Researcher: What is the starting design, and how does it sit on its target?

Modeller: It is an antibody Fv against 60S ribosomal protein L14 from flowering plants (Mesangiospermae), possibly just one domain of it. All structures and outcomes here are model predictions, untested by experiment.

Researcher: Here is the target sequence: MRYVEIGRLALVNYGKEYGRLLVIVDVIDQNKALVDAPDMVRSQMNLKRLSLTDIKIDIKRVPKKRALIEAMETAEGWNYQAGACKTQKGE

And the starting design: VH: QVQLRESGPGLVKPSQTLSLTCTVSGDSISSSLQRWNWIRQRPGRGLEWIGYIDSEGDTSYNPSLRSRIAISLETAKNQLSLRLSSVSAADTAIYYCARAQPKLYRWNLVRFIAFWGQGTLVTVSS VL: DIQMTQSPSSLSASVGDRVTITCRASHNIGFRLNWYQQKPGKAPKLLIYAASILESGVPSRFSGSGSRTDFTLTISSLQPEDFAAYYCQQEFGDSRTFGQGTRLEIK

In silico complex, binder last:
Amino acid sequence: MRYVEIGRLALVNYGKEYGRLLVIVDVIDQNKALVDAPDMVRSQMNLKRLSLTDIKIDIKRVPKKRALIEAMETAEGWNYQAGACKTQKGE
Amino acid sequence: QVQLRESGPGLVKPSQTLSLTCTVSGDSISSSLQRWNWIRQRPGRGLEWIGYIDSEGDTSYNPSLRSRIAISLETAKNQLSLRLSSVSAADTAIYYCARAQPKLYRWNLVRFIAFWGQGTLVTVSS
Amino acid sequence: DIQMTQSPSSLSASVGDRVTITCRASHNIGFRLNWYQQKPGKAPKLLIYAASILESGVPSRFSGSGSRTDFTLTISSLQPEDFAAYYCQQEFGDSRTFGQGTRLEIK
Repeated sequence: MRYVEIGRLALVNYGKEYGRLLVIVDVIDQNKALVDAPDMVRSQMNLKRLSLTDIKIDIKRVPKKRALIEAMETAEGWNYQAGACKTQKGE
Repeated sequence: QVQLRESGPGLVKPSQTLSLTCTVSGDSISSSLQRWNWIRQRPGRGLEWIGYIDSEGDTSYNPSLRSRIAISLETAKNQLSLRLSSVSAADTAIYYCARAQPKLYRWNLVRFIAFWGQGTLVTVSS
Repeated sequence: DIQMTQSPSSLSASVGDRVTITCRASHNIGFRLNWYQQKPGKAPKLLIYAASILESGVPSRFSGSGSRTDFTLTISSLQPEDFAAYYCQQEFGDSRTFGQGTRLEIK
């Protein structure tokens, strides 16, 4: 099940940032979330612009950038270093 | 290793519906982040994308064919299907099913089409 | 809808030649451009993804460059096995479009 929650990975689903992978670091209200990724500035984004993935990482609310980067780099099913990704077991 | 195999009638009469099935082995058609494509190639011509379906059943279709296309999943059989209605001689082609490979590049998800079936020729003729 | 214009449509070259094939998108697609090779009677094979990243097992004489709207596939020293059709393909948004293809013939 794919819920809007802290640690949920999502993809930007249109616009010039189409296809960017990011994580929800806070839920602001029913329509907006605070999102971040290693190579972006943390910002608010309308949830309609996001397509949720099955992948959830274990982070606290509004983590420091270094902690976020470490969590995303070690997340199961993803390997950012080679531009590769893997599906998690039990997909 | 993912393997795809197209199947269906090799001959279809004009104005009828072309129906093809793609059987997937070595992976689940319900795997997340995957997109399952149909592509065709008319004799002596280039590749033409028909559409894709993702693991959630959401589709995207080539606008020039959209009114005639239906792509669906049959998850219990690990298959996807293509229906193309109201065919004519212009629809004679080799039809491929293919799976996109998801990869991260600069924290962007890309989905190049890495796994192709052998293709099946469909001829539209009276 | 994003249109992909590929040139030339056909090309003859000799073994050892440097070959360049171009692809132009009607819209800014960033790096979302893939190159495929198709030999006669076979399904296409991926060569390059994300405009410039060589797929595993593809010889290093193949390279890709470009961004936004203008893209180039280069074969630095043509080999006999490179006789094939070549296609660019955009993957921006939910649509996919192949270029019309370039048929490469070896003299």

Modeller: Binder residues carry HC or LC, for heavy or light chain, and are numbered sequentially along each chain, not by an antibody scheme. Unprefixed residues are the target's.

CDR-H3 lies along a target strand, with backbone hydrogen bonds from HC W107 to L21 and HC L109 to G19. HC W107 also rests against L21, P38, D39, M72 and E73, and HC L109 against L11. HC N108 lies over G19 and R20, hydrogen-bonding to the R20 backbone. HC L104 meets L21 and W78, and HC E56 forms a salt bridge with R2. Around Y18 gather HC R35, LC R32, LC F92 and LC G93.

Researcher: How would binding shift if the first trial brought in HC L33G and HC R35H?

Modeller: It would probably strengthen, so both changes carry forward. In CDR-H1, the leucine's contact with W78 gives way to a glycine grazing C85, and histidine drops the arginine's hydrogen bond to Y18. The pose shifts, and HC E56 loses R2 while HC L104 loses W78. These losses don't explain the gain, though smaller side chains may let the binder settle differently.

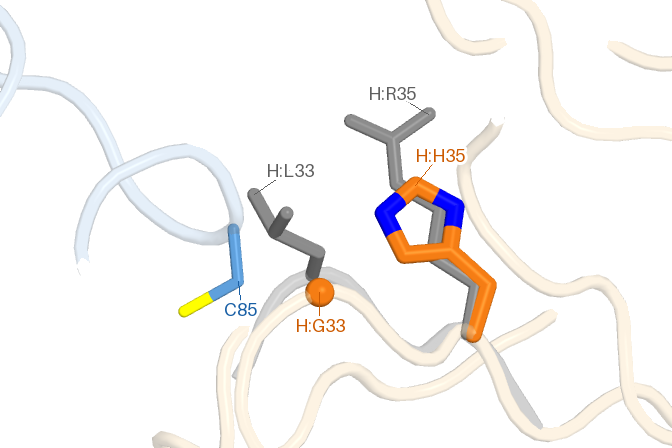
HC L33G and HC R35H near C85, the old binder laid onto the new pose, with old side chains gray, new ones orange and target residues blue. Dashes in these pictures mark polar contacts in a single prediction; some don't hold up in repeat predictions, and the text doesn't count them.

Researcher: Where does HC K103F with LC F92I stand relative to the best design so far?

Modeller: Far behind in predicted binding, with no reliable pose. HC K103 in CDR-H3 has no steady contact, whereas LC F92 in CDR-L3 lies against Y18. Isoleucine may be a poor replacement for a ring facing tyrosine, but either change could be responsible.

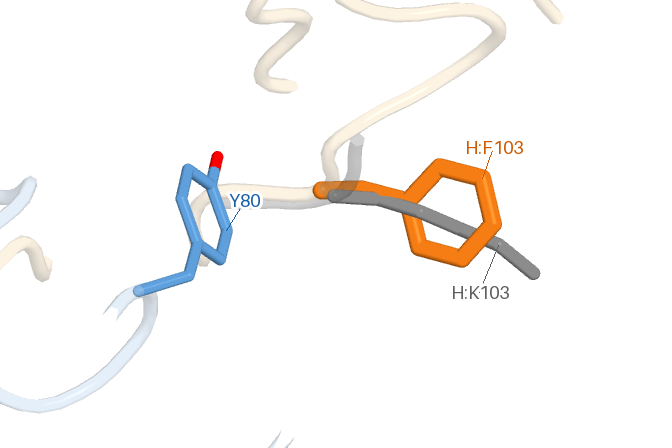
HC K103F near Y80, laid onto the earlier pose.

Researcher: Can HC G33N with HC L104F be regarded as beneficial?

Modeller: No, the pair is predicted to be highly detrimental, leaving the binder's placement uncertain. Both add bulk, one where glycine skims C85 and the other where leucine fits against L21 and Y80. Crowding at either site is plausible.

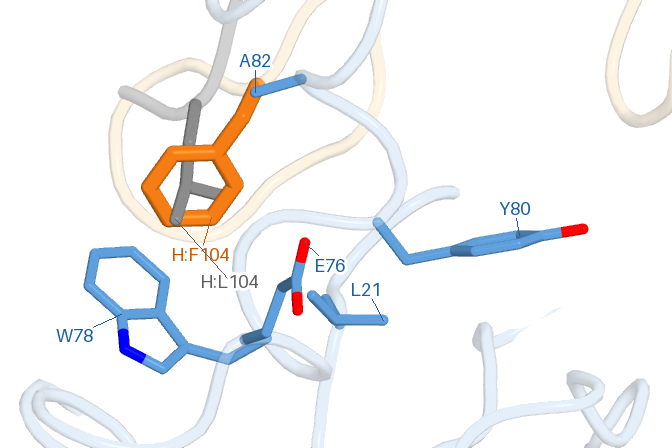
HC L104F among L21, W78, Y80 and A82.

Researcher: What would HC D58T do to binding?

Modeller: It would likely weaken sharply, and no dependable pose emerges. This CDR-H2 aspartate has no steady target contact, so the contacts don't explain it. Its charge or its influence on loop shape may matter.

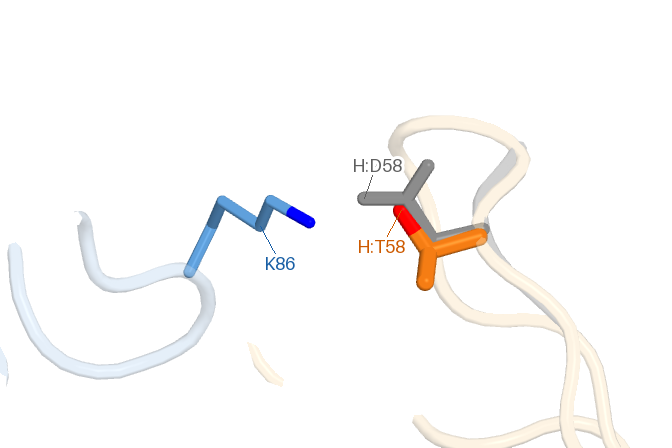
HC D58T and K86, laid onto the earlier pose.

Researcher: Where does LC G93E stand?

Modeller: Ahead in predicted binding, and it carries forward. Glycine offers only a backbone hydrogen bond to Y18. Glutamate keeps that, lies against Y14 and Y18, and hydrogen-bonds to the G15 backbone. Its length and polar tip seem to suit this target loop. As the pose shifts, HC L104 and HC W107 pick up W78 and HC L109 reaches A82, although HC N108 loses its hydrogen bond to R20.

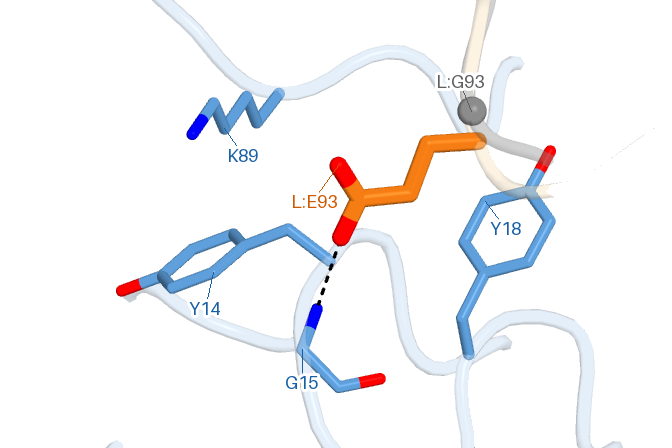
LC G93E beside Y14, G15, Y18 and K89.

Researcher: Does HC N108F with HC I113L help?

Modeller: No, it is predicted to be detrimental. Asparagine lies over G19 and R20, but phenylalanine meets D39 instead. HC 113, also in CDR-H3, has no steady contact either way. The pose shifts, breaking a salt bridge from HC E56 to K86 and parting HC L104 from W78 and LC F92 from Y18. The ring may be hard to accommodate along the strand.

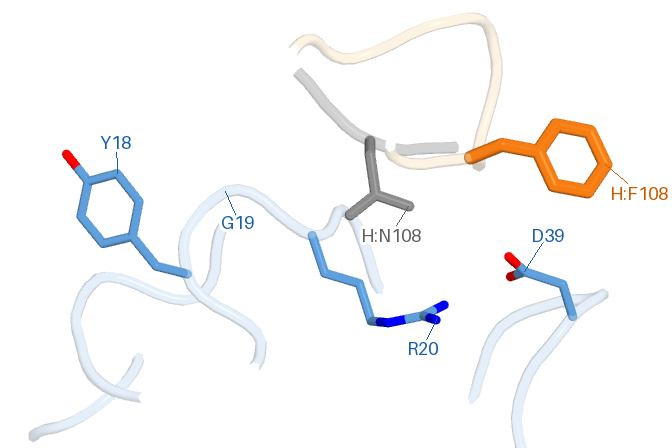
HC N108F with Y18, G19, R20 and D39.

Researcher: How would binding respond to HC W107V with LC E93Y?

Modeller: It would probably weaken greatly, and the binder finds no convincing position. Valine is too small to span the tryptophan's surface across L21, P38, M72, E73 and W78. Tyrosine replaces the glutamate that fits against Y14, G15 and Y18. Either could account for the loss.

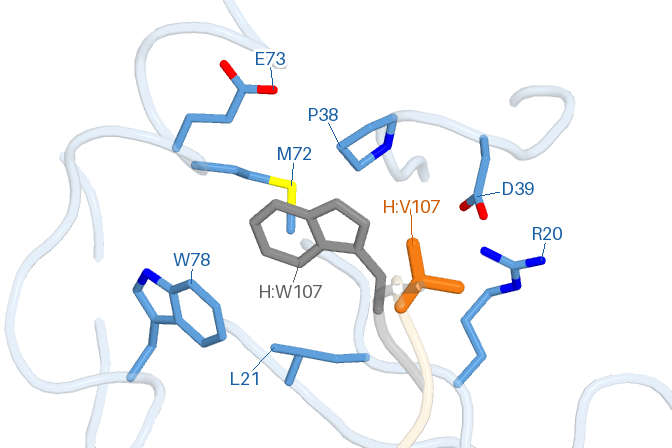
HC W107V amid L21, P38, M72, E73 and W78, laid onto the earlier pose.

Researcher: Where does HC N108F alone stand?

Modeller: Far behind the best design so far, by prediction. The ring again leaves G19 and R20 for D39, and the binder adopts a different pose. This change is therefore enough to disturb the fit without HC I113L.

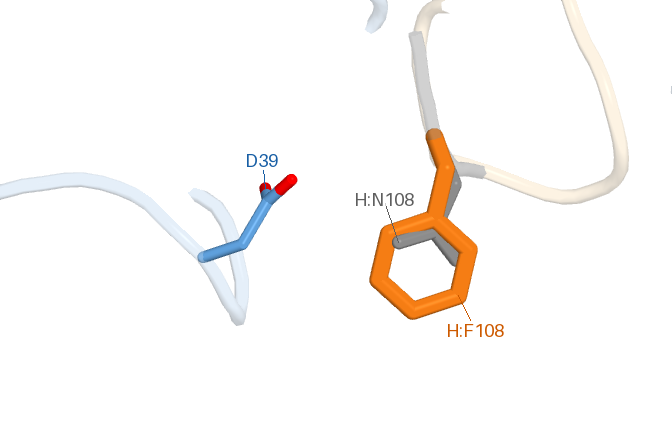
HC N108F near D39, the old binder laid onto the new pose.

Researcher: Is LC R32L beneficial?

Modeller: No, it is expected to be very damaging, with no trustworthy pose. This CDR-L1 arginine lies against Y18 and hydrogen-bonds to its backbone. Leucine is shorter and has no side-chain hydrogen-bond donor, so it probably cannot hold Y18 in the same way.

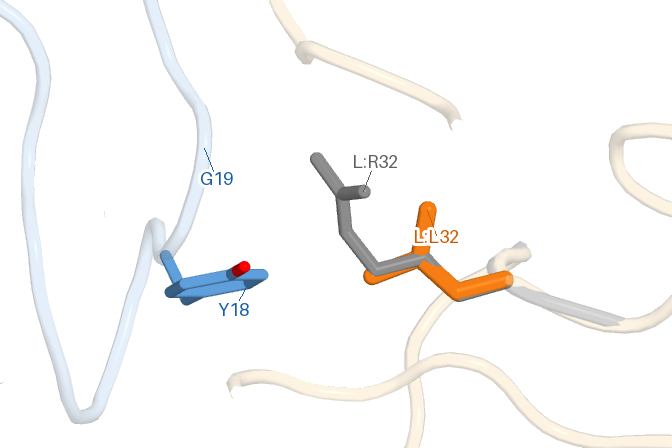
LC R32L by Y18 and G19, laid onto the earlier pose.

Researcher: How would binding shift with HC D54E and LC S95T?

Modeller: It would probably strengthen, and both changes carry forward. The contacts don't explain why. The CDR-H2 aspartate forms a salt bridge with K86, while the longer glutamate has no steady contact, and neither residue at LC 95 in CDR-L3 has one. HC E56 also loses K86, and HC L109 loses A82. Those salt bridges appear dispensable, perhaps because exposed charges are already well served by water.

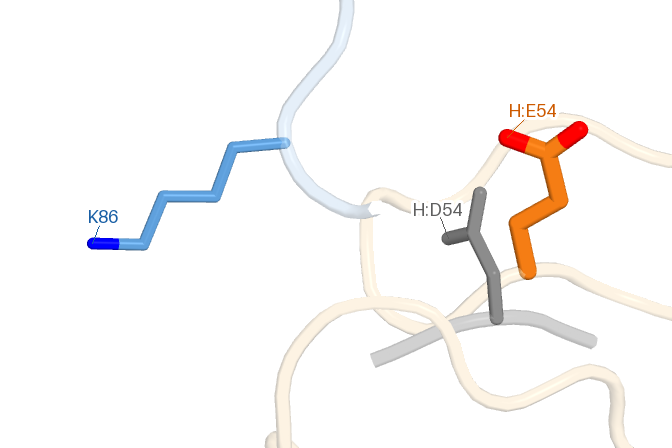
HC D54E and K86.

Researcher: Where does HC S30T with HC N108F stand?

Modeller: Far behind in predicted binding. HC 30 in CDR-H1 has no steady contact as serine or threonine. Phenylalanine trades G19 and R20 for D39 in a different pose, as it does alone on the earlier design, which makes it the likelier cause.

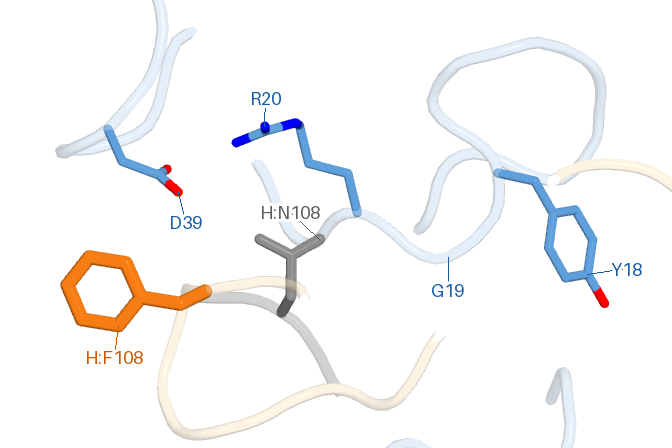
HC N108F near Y18, G19, R20 and D39.

Researcher: Is HC N108F alone beneficial in the best design so far?

Modeller: No, it is predicted to be strongly detrimental. The same move from G19 and R20 to D39 accompanies a different pose. The loss needs no help from HC S30T, and the newly kept changes don't prevent it.

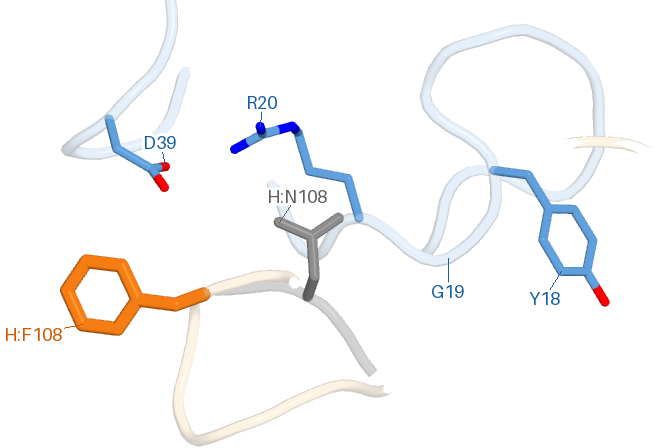
HC N108F alongside Y18, G19, R20 and D39.

Researcher: What would HC N108F with LC G30N do to binding?

Modeller: It would probably not shift appreciably, so the best design so far stays. Here phenylalanine remains over G19 and R20 and adds E17. In CDR-L1, asparagine lightly brushes K16, where glycine has no steady contact. Compared with the previous trial, LC G30N seems to offset the penalty, although so faint a contact hardly explains how. The ring can evidently fit in some settings.

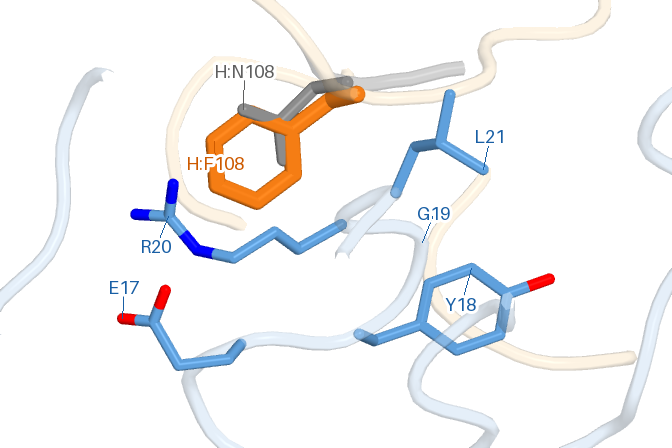
HC N108F with E17, Y18, G19, R20 and L21.

Researcher: Where does HC N108K with LC R32L stand?

Modeller: Far behind in the predictions, without a credible pose. Lysine brings positive charge to a position beside R20, and leucine removes the arginine that holds Y18. Since LC R32L alone is very damaging on an earlier design, this says little about lysine.

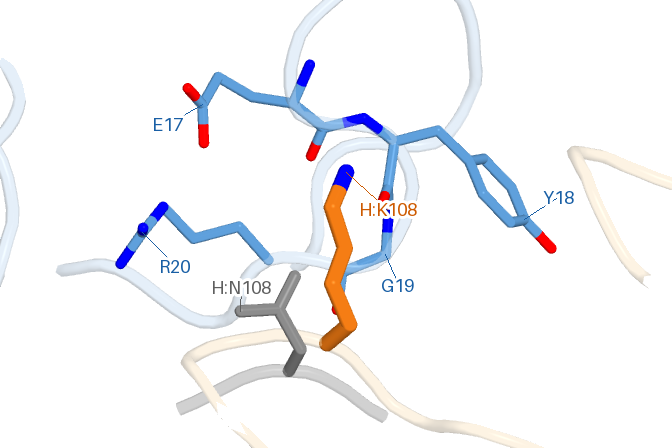
HC N108K near E17, Y18, G19 and R20, laid onto the earlier pose.

Researcher: Can HC W107F with HC L109I be considered helpful?

Modeller: No, a large loss is predicted, and the pose is uncertain. Both positions pair with the target strand through their backbones. Phenylalanine offers less surface than the tryptophan covering L21, P38, M72, E73 and Y80, while isoleucine moves the branch point of the side chain that meets L11. Their effects can't be separated.

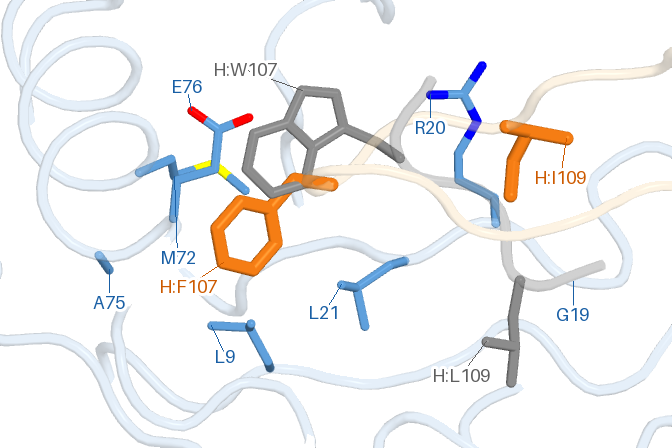
HC W107F and HC L109I near G19, R20, L21 and M72.

Researcher: How would binding change with HC L109V?

Modeller: It would likely weaken. Valine keeps both the L11 contact and the backbone bond to G19, while HC P102 gains A84 and HC W107 gains D39, so the contacts don't explain the drop. A side chain that branches next to the backbone may fill this spot less well than leucine.

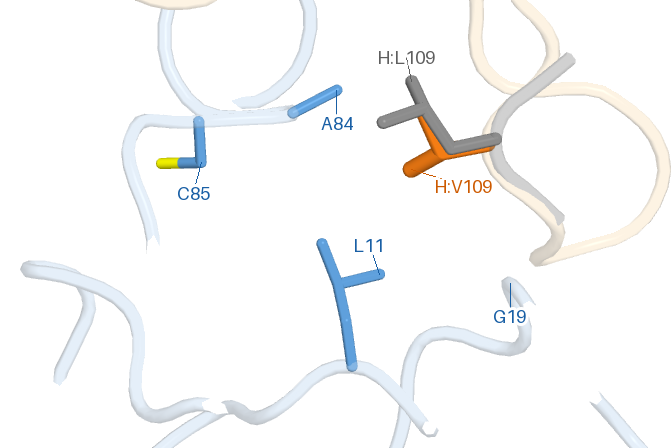
HC L109V with L11, G19, A84 and C85.

Researcher: Where does LC R32H with LC F92H stand?

Modeller: Far behind in predicted binding, with no well-defined pose. Both original residues lie against Y18. Histidine lacks arginine's reach toward the Y18 backbone and is more polar than phenylalanine, so either change might loosen the hold.

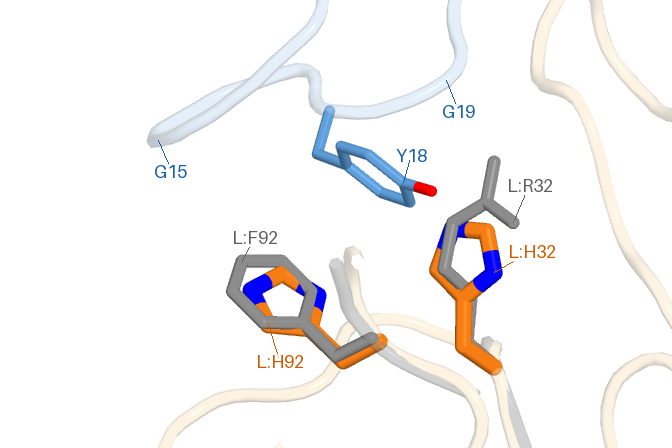
LC R32H and LC F92H by G15, Y18 and G19, laid onto the earlier pose.

Researcher: Is HC L104V with LC E93D beneficial?

Modeller: No, it is predicted to be very detrimental. Valine keeps L21 and adds N79, but loses the leucine's backbone hydrogen bond to Q81. Aspartate only grazes Y18, giving up Y14 and the hydrogen bonds to G15 and Y18, and LC F92 loses Y18 too. Reach seems to matter beyond charge, though the two shortenings aren't separated.

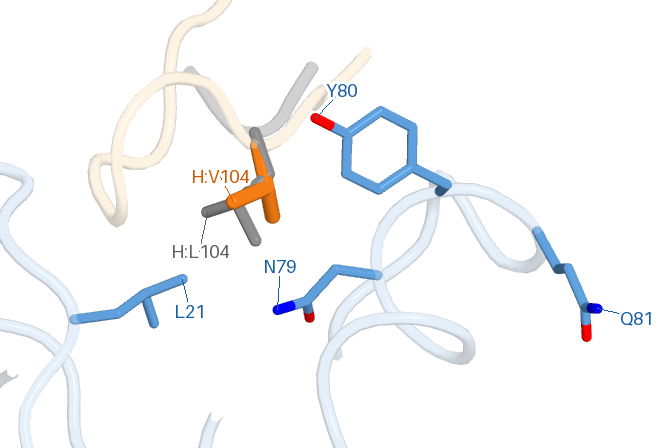
HC L104V among L21, N79, Y80 and Q81.

Researcher: Which design is best overall?

Modeller: The one carrying HC L33G, HC R35H, HC D54E, LC G93E and LC S95T. Its predicted binding is far better than the starting design's, and its interface is modelled with confidence.

Its sequence is: VH: QVQLRESGPGLVKPSQTLSLTCTVSGDSISSSGQHWNWIRQRPGRGLEWIGYIESEGDTSYNPSLRSRIAISLETAKNQLSLRLSSVSAADTAIYYCARAQPKLYRWNLVRFIAFWGQGTLVTVSS VL: DIQMTQSPSSLSASVGDRVTITCRASHNIGFRLNWYQQKPGKAPKLLIYAASILESGVPSRFSGSGSRTDFTLTISSLQPEDFAAYYCQQEFEDTRTFGQGTRLEIK

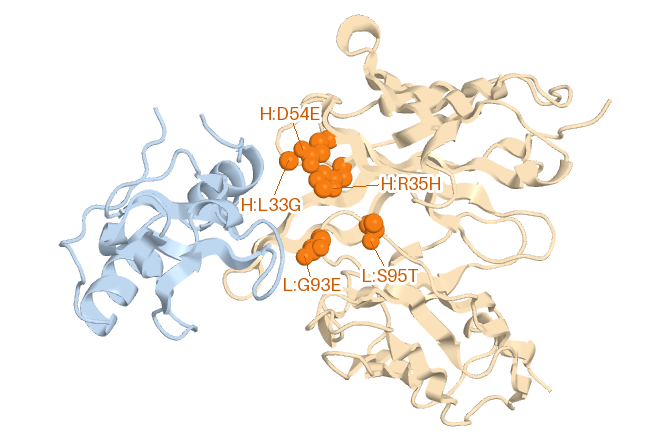
The whole final complex, target pale blue and binder pale orange, with side chains that differ from the start as orange spheres.

Researcher: What does this target want from a binder?

Modeller: The predictions favor a CDR-H3 that pairs backbone to backbone with G19 and L21. They favor a broad tryptophan at HC 107, covering L21, P38, M72, E73 and Y80, and leucines at HC 104 and HC 109, against L21 and L11. Compact asparagine is the safer choice at HC 108, where phenylalanine only draws level when LC G30N accompanies it.

Around Y18, they favor a long hydrogen-bond donor in LC R32, an aromatic ring in LC F92, and a glutamate at LC 93 that reaches Y14 and G15. The evidence for HC W107, HC L104 and LC F92 comes only from paired changes. At the edge, HC S32 and HC P102 meet K86 and C85, and salt bridges to R2 or K86 appear optional.

The predictions argue against shortening the side chains along the strand or around Y18, and against assuming that a residue without steady contacts, such as HC D58, is free to change.